# Nanobody replacements against 7,8-dihydroneopterin aldolase

Target, 7,8-dihydroneopterin aldolase from the PVC group: MESKMDRIFIVDLKVMSLIGVYPEERESPQPLLINVALSCDLHAAGQSDVLEDTIDYHQLERSIVALVEESQVELLEVLAEQIAVLGLADMRVKEVVVRIEKTGALDASRAAAVEVIREQR

Starting nanobody, numbered sequentially along its chain: QVQLVETGGGLVQPGGSLRLSCTASGFTIKGYDMTWYRQAPGKQRELVAVIDGQTGSTNYTDSVRGRFTISRDNTKNMVYLQMNSLKPEDTAVYYCNVSGSRSWGQGTQVTVSS

Structure prediction before any mutation:
Amino acid sequence: MESKMDRIFIVDLKVMSLIGVYPEERESPQPLLINVALSCDLHAAGQSDVLEDTIDYHQLERSIVALVEESQVELLEVLAEQIAVLGLADMRVKEVVVRIEKTGALDASRAAAVEVIREQR
Amino acid sequence: QVQLVETGGGLVQPGGSLRLSCTASGFTIKGYDMTWYRQAPGKQRELVAVIDGQTGSTNYTDSVRGRFTISRDNTKNMVYLQMNSLKPEDTAVYYCNVSGSRSWGQGTQVTVSS
């Protein structure tokens, strides 16, 4: 039997972070736009109406903010990996997709972005 | 007020073990995701381990997977980090954190040195 893959999203999480390799980037935080998709079965929660049957995305969002605001990493890939570790802490999450956009002042592009996809172990 | 106090750090030889404790006050940890971070001098604070508040399941960064174990005792309001097979690169100040909090404790120093 093939199960449908439901998803929970954290959409357009805006966080200021020190990110990038250039000296001016090390001195001033830049805005990051973060999107997280968690693949998990939502049927039980849709029947029971209790938080225990779903992913507590409020706690996850706040953990991501704490991680990213305090970060001094240079590469978006490092943040994305760490966010994926947080997203997969709940074994009911089958897959996490983390997309991070650096929406700073690129001359010809809206943003530079990375997206990582990680499956539950 | 929310407080997290880390203890159990110390000096240990490579291959040794330590158990860190995090005592929470001002809130009950039951139901909250709890995390350990570490920061070496001149380095970024990095995630080490997380224990899920809803399921009790755990995850780790690859550098510590298989060597470190995060656990919790909700009745004592405590979180632990069992660190085995310690390496010099594990030298850092270790912090625990409650998911959704910007409050950090002072941390506990772990030094792995021959």
């Amino acid at each position: 039997m093939e199960s449908k893959m439901d998803r929970i999203f954290i959409v357009d999480l805006k966080v200021m972070s020190l990110i990038g390799v250039y000296p001016e980037e090390r001195e001033s935080p830049q805005p990051l736009l973060i999107n997280v998709a968690l693949s998990c079965d939502l049927h039980a929660a849709g029947q029971s109406d209790v938080l225990e049957d779903t992913i507590d995305y409020h706690q996850l969002e706040r953990s991501i903010v704490a991680l990213v605001e305090e970060s001094q990493v240079e590469l978006l890939e490092v943040l994305a990996e760490q966010i994926a570790v947080l997203g997969l802490a709940d074994m009911r999450v089958k897959e996490v997709v983390v997309r991070i956009e650096k929406t700073g002042a690129l001359d010809a592009s809206r943003a530079a972005a990375v997206e990582v996809i990680r499956e539950q172990r | 007020q929310v407080q997290l106090v880390e203890t159990g750090g110390g000096l240990v030889q490579p291959g040794g073990s330590l158990r860190l404790s995090c005592t929470a006050s001002g809130f009950t940890i039951k139901g909250y995701d709890m995390t350990w971070y570490r920061q070496a001098p001149g380095k970024q604070r990095e995630l080490v381990a997380v224990i899920d508040g809803q399921t009790g399941s755990t995850n780790y960064t690859d550098s510590v997977r298989g060597r470190f174990t995060i656990s919790r005792d909700n009745t004592k309001n405590m979180v632990y980090l069992q660190m085995n097979s310690l390496k010099p690169e594990d030298t850092a100040v270790y912090y625990c954190n409650v998911s959704g909090s910007r409050s950090w404790g002072q941390g506990t120093q772990v030094t792995v040195s021959s």

All structures and binding changes here are computed predictions, unconfirmed by measurement.

## Round 1: V50->Y/D52->W/N59->Y/S99->V

In the binder's CDR2, V50 rests on target L86 and A89, D52 sits against target D90, and N59 hydrogen-bonds to the backbone of target V85. CDR3's S99 grazes target Q59 and S63. Is this variant predicted to improve on the running best, the starting design?

Result: No, it is a large step backward. No reliable pose emerges, perhaps because the aromatic rings crowd a closely fitted surface.

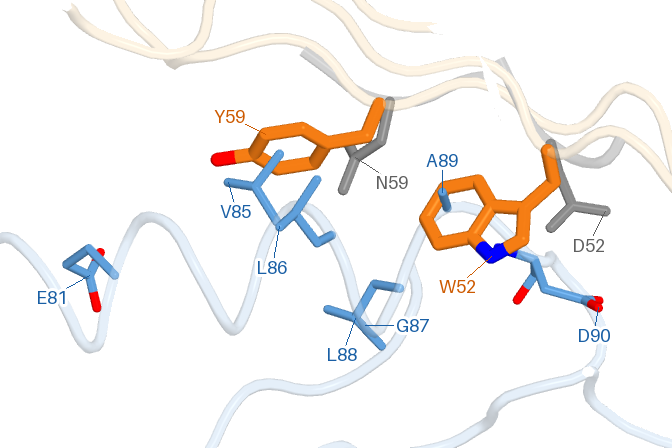
D52->W/N59->Y overlaid on the earlier pose near target V85, A89 and D90, with old side chains gray, new ones orange and target residues blue. In every panel, a dashed line is a polar contact in that particular model; the discussion ignores those that don't recur across predictions.

## Round 2: Y32->T/N59->M/G100->T/R102->K

Binder Y32, in CDR1, brushes target Q59, and N59 bonds to target V85. In CDR3, G100 skims target R62 and S63, while R102 forms a salt bridge with target E69. Does the variant gain or lose predicted affinity?

Result: It loses heavily, and its placement is uncertain. Lysine keeps the charge, but methionine cannot reproduce asparagine's hydrogen bond, one possible cause.

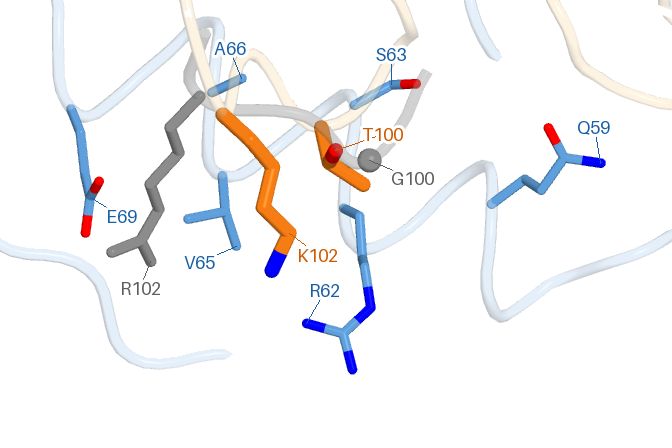
G100->T/R102->K overlaid on the earlier pose near target R62, S63 and E69.

## Round 3: G31->I/Q54->E

The backbone of binder G31 (CDR1) bonds to target Q59. Binder Q54 (CDR2) hydrogen-bonds to the target backbone at L51, T54 and D56. Does this pair favour or disfavour predicted binding?

Result: It strongly disfavours binding, leaving no dependable pose. Glutamate lacks glutamine's hydrogen-bond donor and brings negative charge toward target D56, though isoleucine may also contribute.

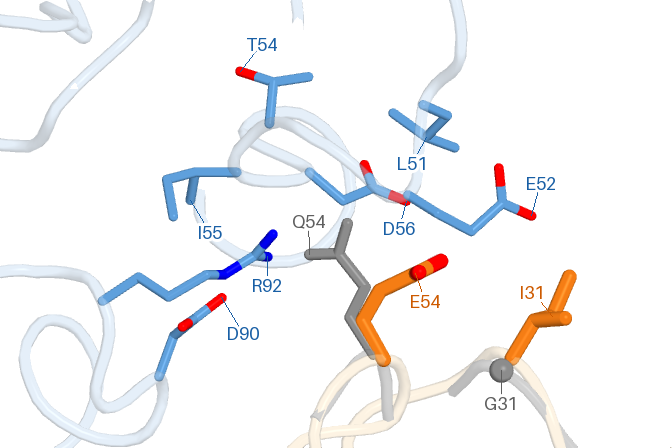
Q54->E/G31->I overlaid on the earlier pose, with target L51, T54 and D56.

## Round 4: Q54->K/S57->Y

Like Q54, binder S57 in CDR2 hydrogen-bonds to the target's main chain, in its case at A89 and M91. Does predicted binding drop?

Result: Yes, sharply, and the complex cannot be modelled with confidence. Backbone partners demand precise geometry, which a longer lysine or bulky tyrosine may fail to supply.

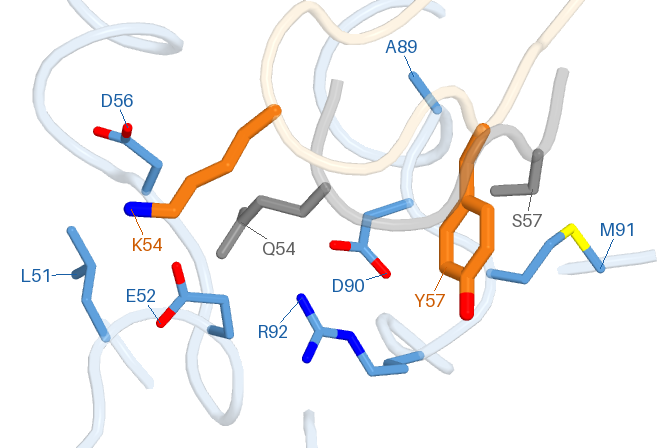
Q54->K/S57->Y near target L51, D56, A89 and M91.

## Round 5: V50->A/D52->E

Binder V50 covers target L86 and A89, and D52 faces the like charge of target D90. If the budget covers only predicted improvements, does this variant qualify?

Result: It doesn't; predicted binding falls steeply, with no settled pose. Alanine probably gives up hydrophobic contact, while glutamate retains the repulsive charge.

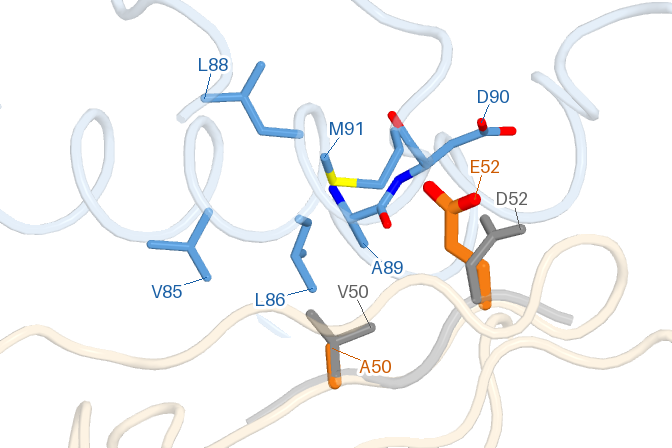
V50->A/D52->E overlaid on the earlier pose near target L86, A89 and D90.

## Round 6: D52->N/Q54->R/T55->D/S99->D

In CDR2, D52 adjoins target D90, Q54 bonds to the target backbone, and T55 leans on target R92. Binder S99 lies at the edge of target Q59 and S63. Is this predicted to beat the running best?

Result: No, it falls far behind and has no trustworthy pose. Neutralising D52 seems sensible, but losing Q54's amide could outweigh any benefit.

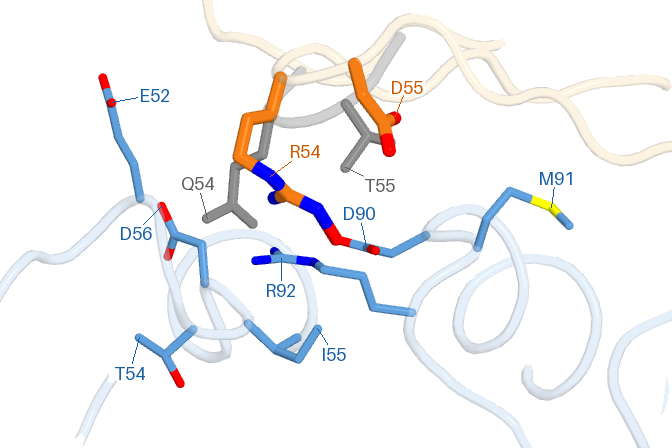
Q54->R/T55->D near target T54, D56, D90 and R92.

## Round 7: G31->Y/Y32->Q/T55->I/S99->A

Binder G31 bonds to target Q59 through its backbone, Y32 and S99 brush that same residue, and T55 meets target R92. Is affinity expected to rise or fall?

Result: It falls a long way, and no convincing pose is found. A ring in place of glycine might disturb CDR1, but the earlier contacts do not identify a cause.

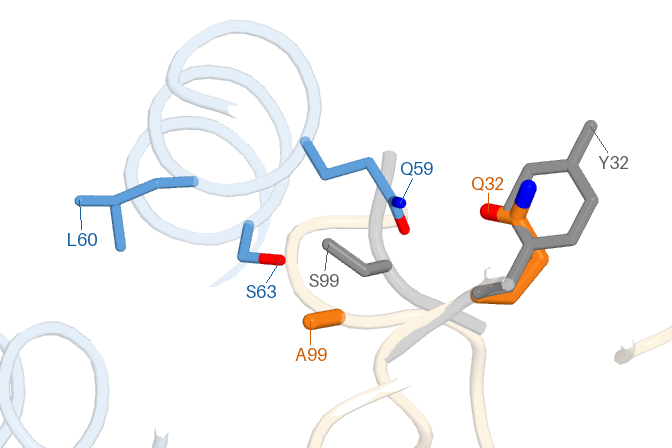
S99->A/Y32->Q overlaid on the earlier pose near target Q59, L60 and S63.

## Round 8: S99->A/G100->L

These CDR3 residues only graze a target helix, S99 at Q59 and S63, and G100 at R62 and S63. Does the pair favour or disfavour modelled binding?

Result: It favours binding and becomes the running best. Binder A99 now nestles against target R62, which L100 touches only lightly. A methyl group may suit the hydrocarbon stretch of arginine, although neither replacement is tested alone. Evidently A99 can be tolerated, despite round 7.

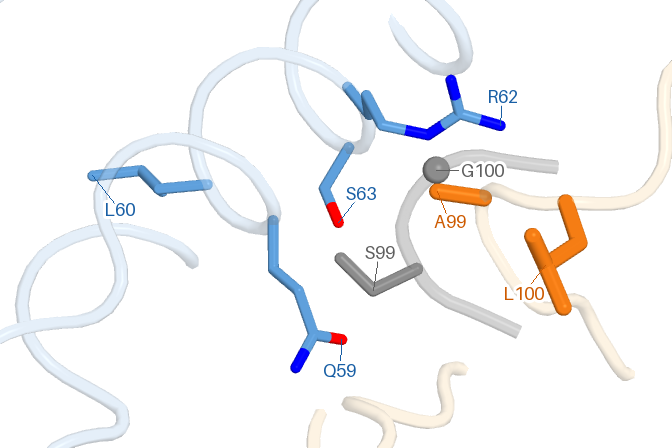
S99->A/G100->L near target Q59, R62 and S63.

## Round 9: N59->S

Binder N59 hydrogen-bonds to the backbone of target V85 and lies against V85 and A89. With serine there, on the design carrying A99 and L100, does predicted binding drop?

Result: Yes, it drops greatly, and the pose becomes unreliable. This lone replacement shows that N59 matters to the prediction. Serine is probably too short to keep the bond and the packing, while the tyrosine and methionine tried earlier also lack the amide.

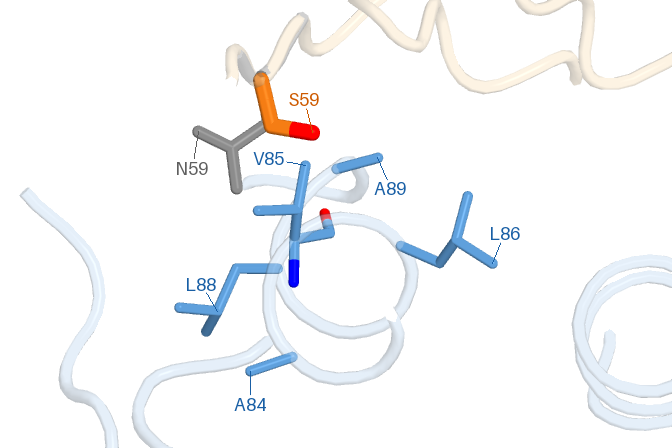
N59->S overlaid on the earlier pose near target V85, L88 and A89.

## Round 10: T55->V

Binder T55 rests against target R92, and valine exchanges its hydroxyl for a methyl. Does this earn a place in a budget reserved for predicted gains?

Result: It qualifies; predicted binding goes up, and V55 joins the running best. Valine contacts target D90 as well as R92, plausibly by fitting their nonpolar portions while preserving threonine's shape. The larger isoleucine appears only among round 7's other changes, so its own effect is unknown.

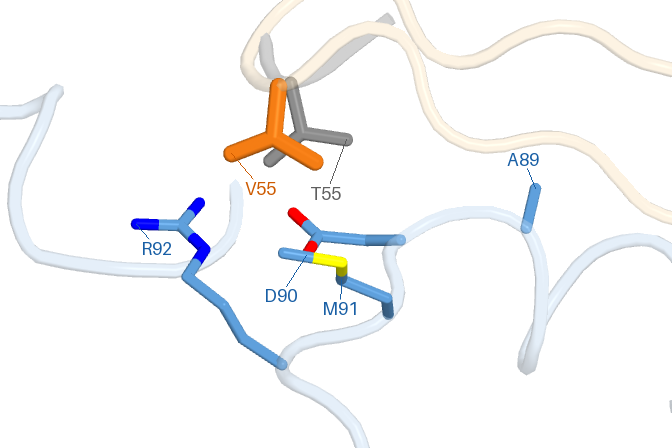
T55->V near target D90 and R92.

## Round 11: G31->Y/Q54->K/T58->I/L100->D

Binder G31 bonds to target Q59, and Q54 to the backbone around target D56. Binder T58 (CDR2) and L100 make glancing contact with target A89 and R62, respectively. Is an improvement on the running best predicted?

Result: No, this is a major setback, without a credible pose. Lysine and aspartate offer charges opposite to target D56 and R62, but that may not compensate for losing Q54's backbone bonds.

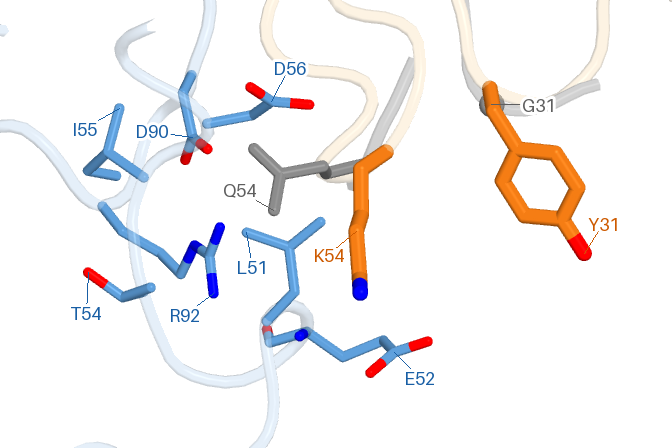
Q54->K/G31->Y overlaid on the earlier pose, with target L51, T54 and D56.

## Round 12: D33->E/S57->Q

Binder D33, in CDR1, bonds through its backbone to target Q59, and S57 to the backbone of target A89 and M91. Does the variant gain or lose computed affinity?

Result: It loses a great deal, and its position is unresolved. Both side chains lengthen, and glutamine may overshoot the partners that serine's short hydroxyl reaches.

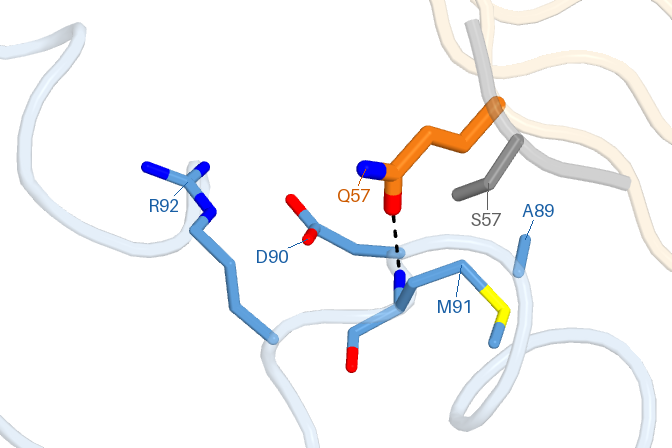
S57->Q near target A89, D90 and M91.

## Round 13: Y32->N/D52->Y/S57->L/A99->H

Binder Y32 skims target Q59, D52 lies against target A89 and D90, S57 bonds to the neighbouring backbone, and A99 meets target R62. Do these replacements help or hinder predicted binding?

Result: They hinder it severely, yielding no reliable arrangement. Leucine cannot make serine's hydrogen bonds, and the new rings may add crowding.

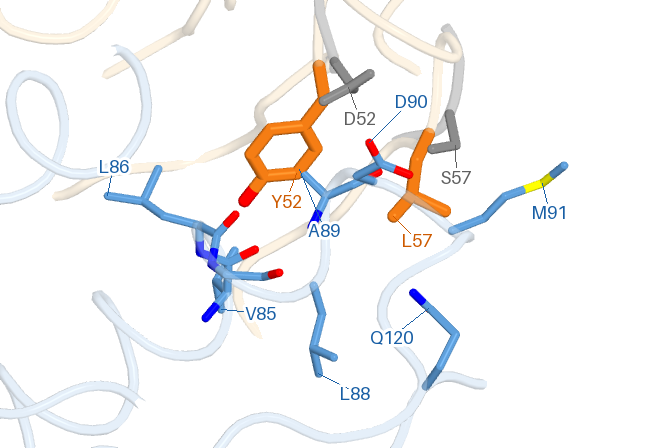
D52->Y/S57->L overlaid on the earlier pose near target A89, D90 and M91.

## Round 14: N59->M/A99->Y

Binder N59 holds the backbone of target V85, while A99 sits against target R62. Is binding expected to drop?

Result: Yes, by a wide margin, and the pose is again doubtful. Losing the amide could suffice, as round 9 suggests, so tyrosine's share is unclear.

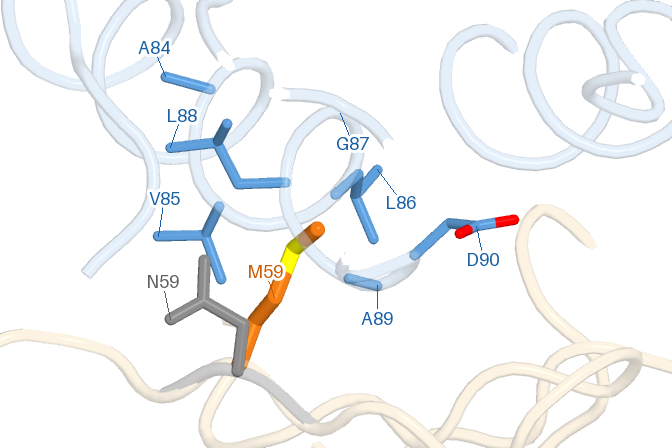
N59->M overlaid on the earlier pose near target V85, L88 and A89.

## Round 15: Y32->E/D33->T/V55->G/R102->Y

Binder Y32 brushes target Q59 and D33 bonds to it. Binder V55 contacts target D90 and R92, and R102 pairs with target E69. Does this variant merit funding as a predicted improvement?

Result: It doesn't; predicted binding goes far down. Binder T33 keeps the backbone bond to target Q59 and adds a side-chain bond, while E32 just reaches target Q59 and R62. However, G55 has no lasting contact, and Y102 merely grazes target V65. The lost packing and salt bridge probably outweigh the added bond.

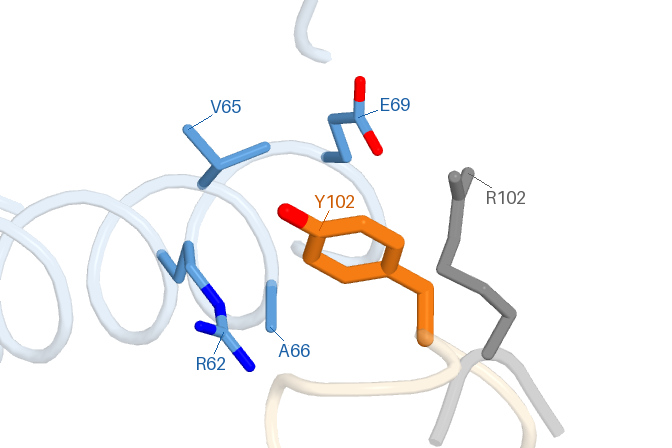
R102->Y near target V65, A66 and E69.

## Round 16: G31->D/Y32->E/D52->N/G53->S

Binder G31 bonds to target Q59, which Y32 lightly touches. In CDR2, D52 sits beside target D90, and G53 makes no consistent contact. Is this predicted to surpass the running best?

Result: Yes, it is an improvement, and all four replacements are kept. Binder E32 forms a salt bridge with target R62, and S53 hydrogen-bonds to target Q59. D31 retains its backbone bond, while N52 still contacts target A89 and D90 without the charge conflict. Elsewhere, binder D33 settles against target Q59, but framework Q44 leaves target V73 and L47 loses its backbone bond to target Q82.

Better charge matching and the new hydrogen bond plausibly explain the gain. No single replacement can take the credit, and E32 and N52 each also occur in a much poorer variant.

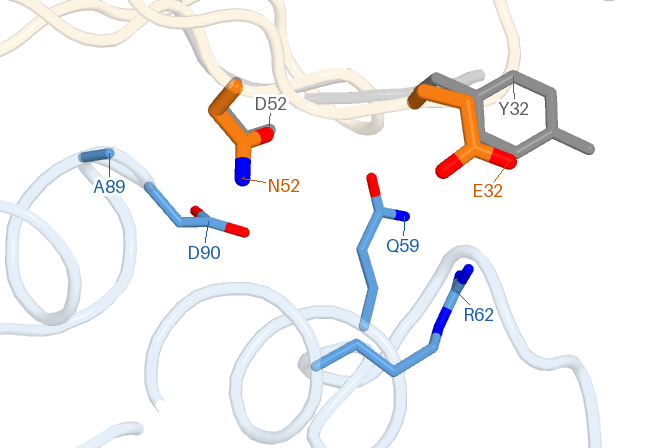
D52->N/Y32->E near target Q59, R62, A89 and D90.

## What this target wants from a binder

The best design overall carries G31->D/Y32->E/D52->N/G53->S/T55->V/S99->A/G100->L. It is predicted to bind far better than the start, with a confidently modelled interface.

Final sequence: QVQLVETGGGLVQPGGSLRLSCTASGFTIKDEDMTWYRQAPGKQRELVAVINSQVGSTNYTDSVRGRFTISRDNTKNMVYLQMNSLKPEDTAVYYCNVALSRSWGQGTQVTVSS

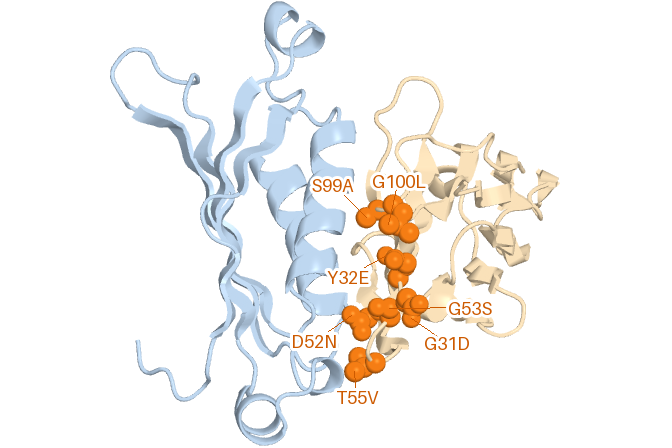
The whole final complex, with the target pale blue, the binder pale orange and side chains that differ from the start as orange spheres.

The predictions favour keeping CDR2's hydrogen bonds to the target backbone: Q54 to L51, T54 and D56, S57 to A89 and M91, and N59 to V85. Every variant altering one of these binder residues fares far worse, though only N59 is tested alone.

They also favour hydrophobic L47 and V50 over the target's V85 and L86, valine at 55 against target D90 and R92, and alanine at 99 against target R62. Framework Y37 rests on target L67 and W104 bonds to target E70, but neither is varied.

The favoured polar arrangement places acidic E32 by target R62, basic R102 by target E69 and neutral N52 by target D90. Target Q59 is held by the hydroxyl of S53 and the binder backbone at 31 and 33.

The predictions argue against trading backbone hydrogen bonds for charge or bulk, adding aromatic rings to CDR2, and shrinking V50 or V55. Most of these warnings rest on combined replacements, so they are less certain for any one position.